User: Which surface of the Mycobacteriales alpha/beta hydrolase does this antibody Fv cover?

Target: MYLAEFVAPGPLTDDIADELSWKTAEFTSRIVLIVHGRRVGAQCLSLCWKELKIRRGTAVAVTTDRGFHPPDLEDRRALKEFTELFQTLTARR

Starting antibody: VH: EVQLVESGGGLVQPGGSLKLSCAASGFTFSDYETHWVRQASGKGLEWVGRIILDWDFEATAYAASMRGRLTISRDDSKNTAFLQMNSLKSDDTAMYYCVINFNRLFLQWGQGTLVTVSS VL: DIVMTQSPLSLSVTPGEPASISCRSSQSSPYSHSRTSVEWYLQKPGQSPQPLIYLHSKRASGVPDRFSGSGSGTDFTLKIIRVEAEDAGTYYCMQQSSKPATFGQGTRLEIK

Advisor: It covers the target's helical stretches around W22 and C44, strand residues including R30 and R39, and a loop carrying F68. Numbering is sequential along each chain. Every structure and every gain, loss or neutral effect here is computed, not measured.

User: Heavy-chain F57 and L107 touch target C48 and F68 respectively, while light-chain R35 pairs with target E26. Would heavy-chain F57L/L107S with light-chain R35I be an upgrade?

Advisor: No, a predicted downgrade. No reliable pose emerges, though losing hydrophobic bulk and a salt bridge together could explain it.

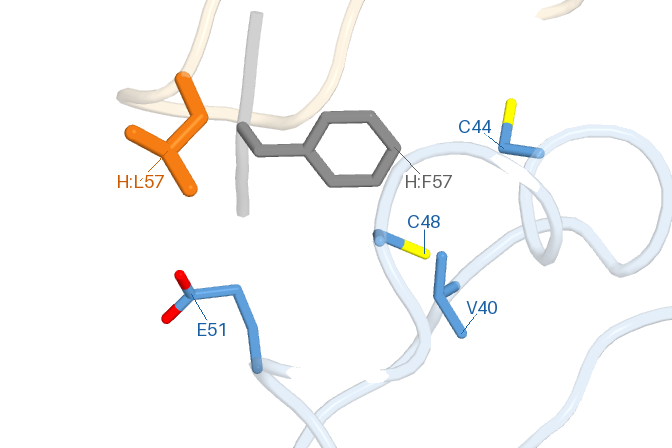
Heavy-chain F57L is overlaid on the parent pose near target C44 and C48, with the old side chain gray, the new orange and target residues blue. These views use one predicted model apiece and draw its polar contacts as dashes; a bond that most other predictions lack is treated as absent in the text.

User: Heavy-chain D56 rests against target R38; light-chain S34 has no steady partner. What should heavy-chain D56P with light-chain S34K do?

Advisor: They are expected to diminish binding. The pose is uncertain; proline may distort the loop facing R38, but its effect isn't isolated.

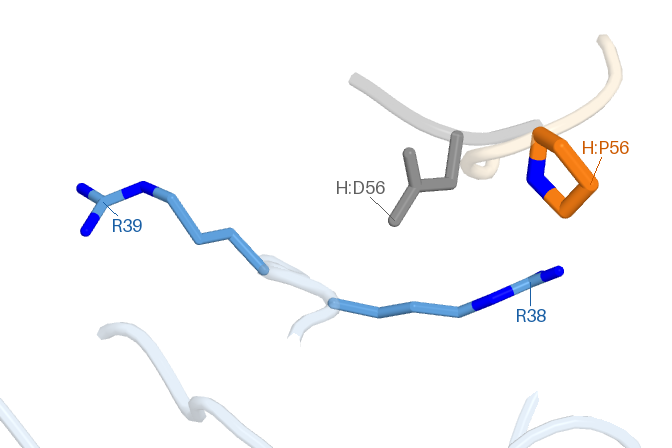
Heavy-chain D56P is overlaid on the parent pose beside target R38 and R39.

User: In what direction would heavy-chain L107P, at the contact with target F68, move binding?

Advisor: Predicted binding stays put. Proline also meets F68, so a smaller nonpolar side chain seems sufficient. The parent sequence is unchanged.

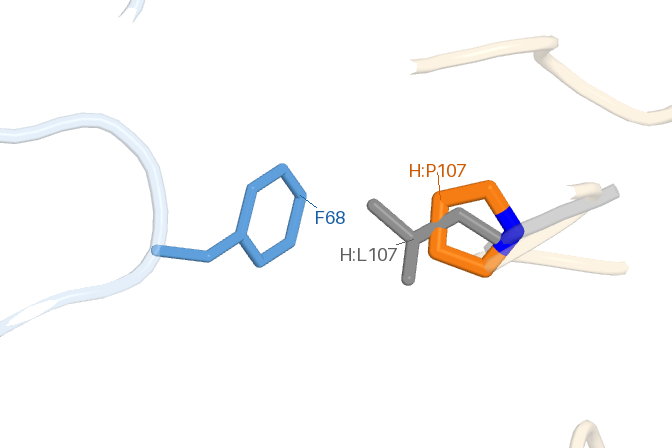
Heavy-chain L107P appears beside target F68, with the old binder overlaid on the new pose.

User: Is light-chain R35K, at the salt bridge to target E26, a gain or a loss?

Advisor: Seemingly neither, by prediction. Lysine only grazes target W22 and E26. New contacts may compensate: heavy-chain N103 hydrogen-bonds to the target's T24 backbone, and light-chain Y31 meets W22.

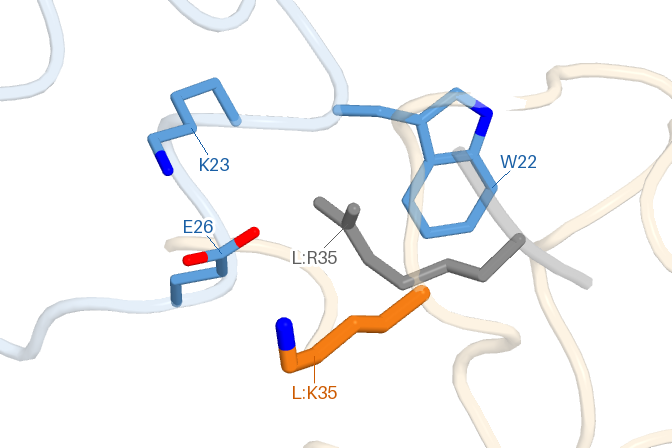
Light-chain R35K is shown with target W22, K23 and E26.

User: Heavy-chain F57V with light-chain S34G/S37F alters F57's contact with target C48 and S37's with target W22. Should I worry?

Advisor: Yes, binding is predicted to worsen. Without a dependable pose, contacts cannot explain which substitution matters.

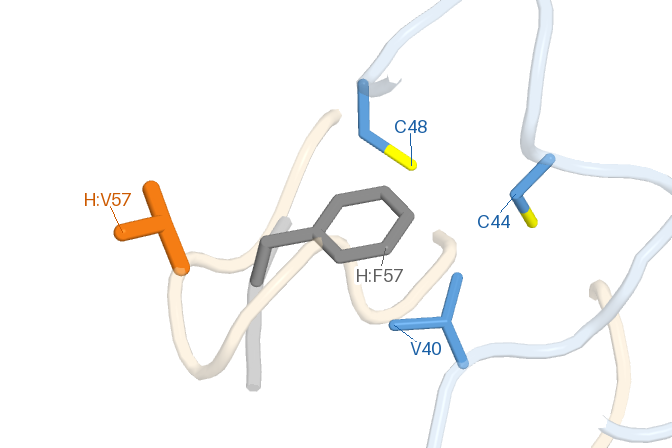
Heavy-chain F57V is shown with target V40, C44 and C48.

User: Heavy-chain R104 lies against target W22 and A25; light-chain S98 makes no lasting contact. Would heavy-chain R104H with light-chain S98K be an upgrade?

Advisor: Yes, a large predicted upgrade, and this becomes the parent sequence. Histidine keeps both contacts and hydrogen-bonds to target S21's side chain and backbone. Neighbouring heavy-chain N103 leaves target A25 but gains bonds to the T24 and S29 backbones. The compact polar ring may seat the loop better. Light-chain K98 has no steady partner, although this round cannot separate the two substitutions.

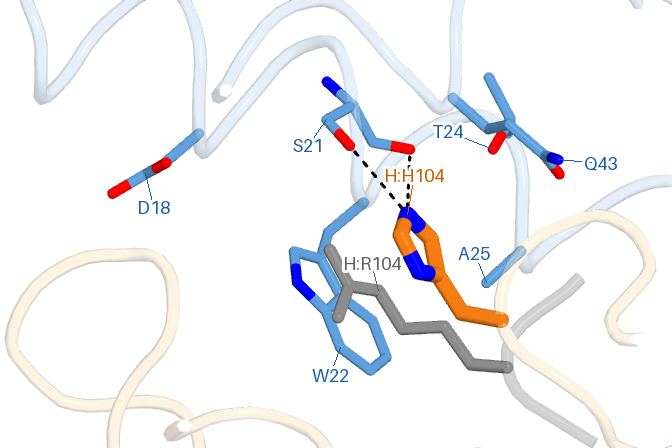
Heavy-chain R104H is shown with target S21, W22, T24 and A25.

User: Besides H104's bonds, heavy-chain I52 now touches target C44, and light-chain S32 hydrogen-bonds to target E19. What is expected of heavy-chain I52L/H104F with light-chain S32K?

Advisor: They are expected to diminish binding sharply. No trustworthy pose results, but phenylalanine cannot reproduce histidine's side-chain hydrogen bonds, which may contribute.

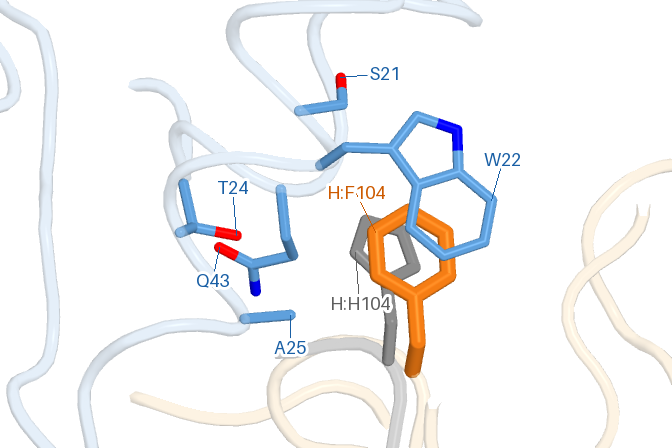
Heavy-chain H104F is shown with target S21, W22 and Q43.

User: Heavy-chain E33 only brushes target Q43 and C44, heavy-chain W55 target R39, and light-chain Y31 target D18 and E19. Which way would heavy-chain E33W/W55M with light-chain Y31L move binding?

Advisor: Upward in the predictions, and all three join the parent sequence. W33 lies against target Q43, C44 and L47, M55 against V32 and R39, and L31 against W22. Turning marginal contacts into hydrophobic packing probably outweighs some packing lost elsewhere, though no substitution earns the credit alone.

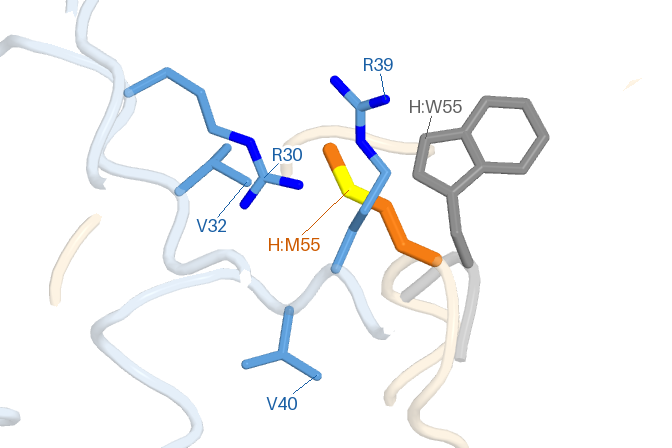
Heavy-chain W55M is shown with target R30, V32, R39 and V40.

User: Heavy-chain F57 now covers target C44, L47 and C48, while heavy-chain H104 engages target S21, W22 and Q43. Is F57V/H104R a gain or a loss?

Advisor: A predicted loss. Valine misses L47, and arginine keeps its packing but lacks the hydrogen bonds to S21 and Q43. Heavy-chain D54 and D56 also lose bonds to the target backbone. Either substitution could be responsible.

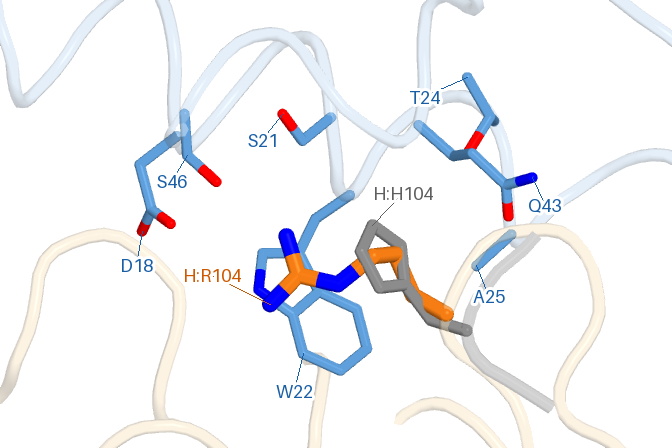
Heavy-chain H104R is shown with target S21, W22 and Q43.

User: Heavy-chain D31 forms salt bridges with target R30 and R66; light-chain S37 touches target W22. Might heavy-chain D31Q with light-chain S37K wreck binding?

Advisor: No, they seem to leave predicted binding alone. Glutamine merely skims the arginines, lysine finds no steady partner, and light-chain R35 loses its bridge to target E26. These charge pairs may contribute little, perhaps because water competes for them.

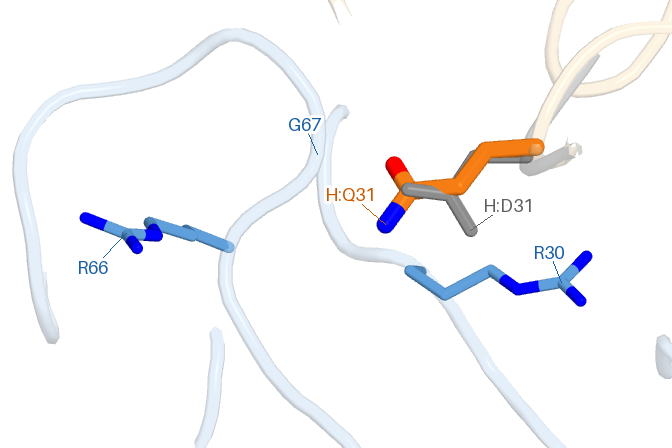
Heavy-chain D31Q is shown with target R30, R66 and G67.

User: Suppose that same aspartate lengthens, in heavy-chain D31E, alongside light-chain H56A at a position without steady contact. An upgrade?

Advisor: No, more of a wash, as modelled. Glutamate rests on target R30 without either salt bridge, again suggesting they are dispensable.

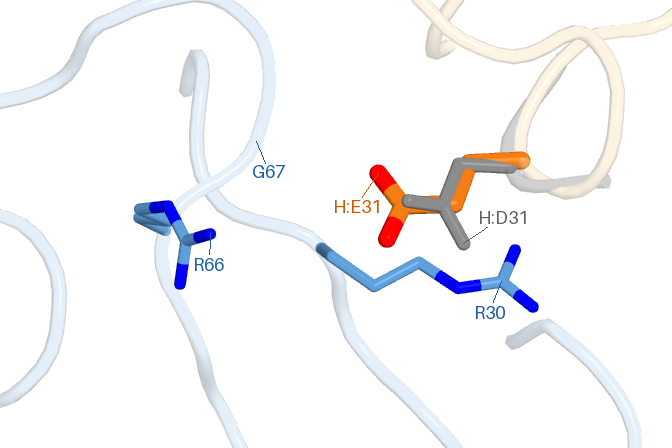
Heavy-chain D31E is shown with target R30, R66 and G67.

User: Heavy-chain D54 engages target R30, G41 and C44, heavy-chain D56 bonds to target R38 and R39, and light-chain Y54 grazes target A25. What should heavy-chain D54E/D56V with light-chain Y54Q do?

Advisor: Little effect is expected. E54 keeps only target C44, and V56 scarcely reaches R38. New packing may offset the lost polar bonds: light-chain Q54 meets target A25, and heavy-chain V2 and Y32 meet target F68. The parent sequence stays.

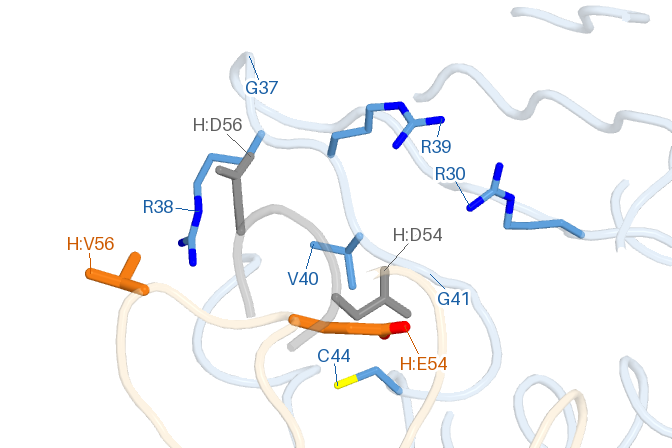
Heavy-chain D54E/D56V is shown with target R30, R38, R39, G41 and C44.

User: Heavy-chain F102 nestles against target T28, S29, R30 and G67, and light-chain S32 bonds to target E19. Where would heavy-chain F102A with light-chain S32K move binding?

Advisor: Downward, by prediction. Alanine touches only target F68, which heavy-chain L107 releases, and lysine loses the E19 bond. Removing the ring plausibly leaves a gap, but either substitution may matter.

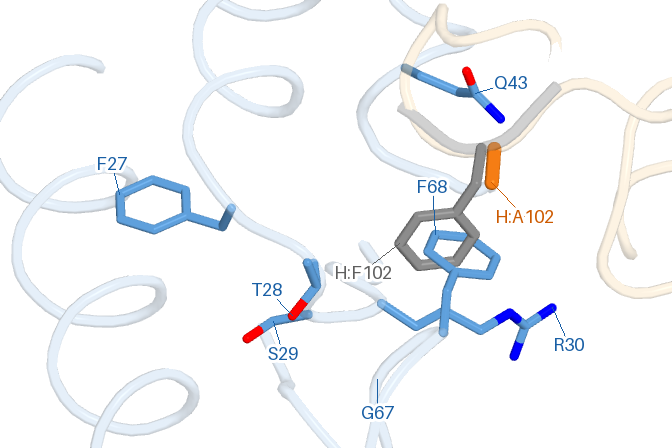
Heavy-chain F102A is shown with target T28, S29, R30, G67 and F68.

User: Heavy-chain W33Y/F102K replaces that same ring and the tryptophan covering target Q43, C44 and L47. Gain or loss?

Advisor: A large predicted loss, with no reliable pose. Tyrosine offers less surface, and lysine could bring positive charge near target R30; both explanations are tentative.

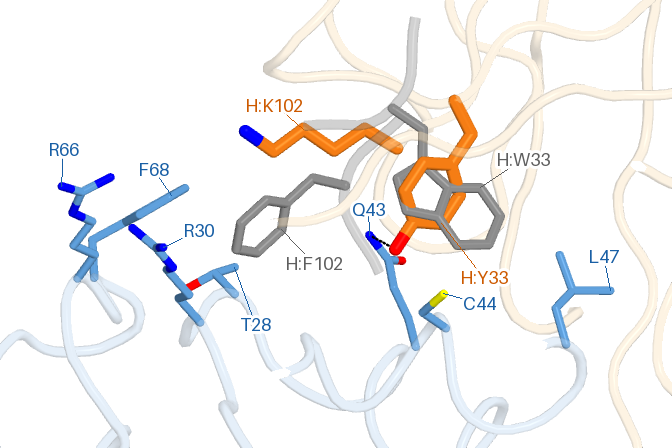
Heavy-chain W33Y/F102K is shown with target T28, R30, Q43, C44 and L47.

User: Heavy-chain N101 hardly reaches target Q43. Should I worry about N101D?

Advisor: No, it is predicted to enhance binding and enters the parent sequence. Aspartate hydrogen-bonds to Q43, probably because its carboxylate is a stronger acceptor for the glutamine amide. Light-chain R35 also gains contact with target K23. Here the gain belongs to one substitution.

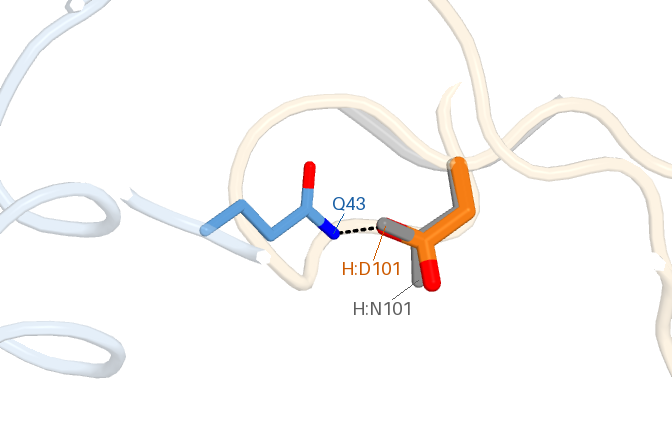
Heavy-chain N101D is shown with target Q43.

User: Heavy-chain M55 sits against target V32 and R39. Would M55Y be an upgrade?

Advisor: No, a predicted wash, so methionine stays. Tyrosine keeps both contacts, suggesting that either side chain supplies enough nonpolar surface.

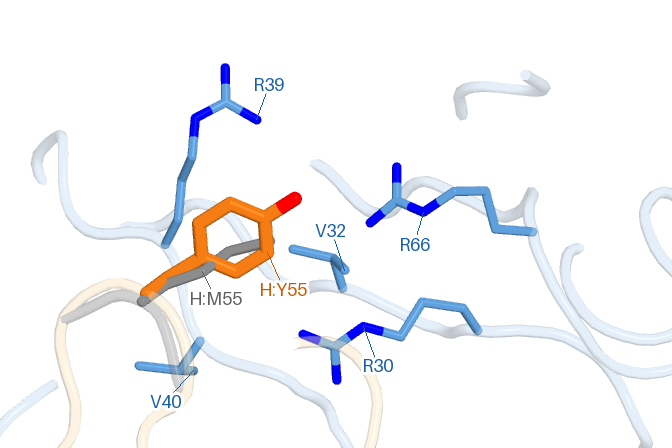
Heavy-chain M55Y is shown with target R30, V32 and R39.

User: Which design comes out best overall?

Advisor: The one carrying heavy-chain E33W/W55M/N101D/R104H and light-chain Y31L/S98K. It has a confidently modelled interface and is predicted to bind far better than the start.

Final antibody: VH: EVQLVESGGGLVQPGGSLKLSCAASGFTFSDYWTHWVRQASGKGLEWVGRIILDMDFEATAYAASMRGRLTISRDDSKNTAFLQMNSLKSDDTAMYYCVIDFNHLFLQWGQGTLVTVSS VL: DIVMTQSPLSLSVTPGEPASISCRSSQSSPLSHSRTSVEWYLQKPGQSPQPLIYLHSKRASGVPDRFSGSGSGTDFTLKIIRVEAEDAGTYYCMQQSKKPATFGQGTRLEIK

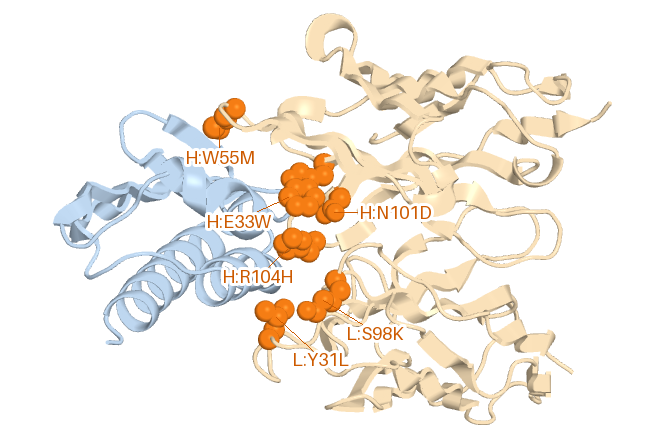
The final complex shows the target in pale blue and the binder in pale orange, with substituted side chains as orange spheres.

User: What does this target want from a binder?

Advisor: The predictions favor compact hydrogen-bonding residues at the centre: heavy-chain D101 for target Q43, heavy-chain H104 for target S21, and heavy-chain N103 for the target backbone at T24, F27 and S29.

Around them, they favor broad hydrophobic packing: heavy-chain W33 and F57 on the target's C44 helix, heavy-chain F102 between target T28 and F68, methionine or tyrosine at heavy-chain 55 against target V32, and light-chain L31 on target W22. The salt bridges from heavy-chain D31 and light-chain R35 appear negotiable.

They disfavor variants that shrink heavy-chain F57, remove the heavy-chain F102 ring, replace heavy-chain H104 with arginine or phenylalanine, or put lysine at light-chain 32, although each warning rests on combined substitutions.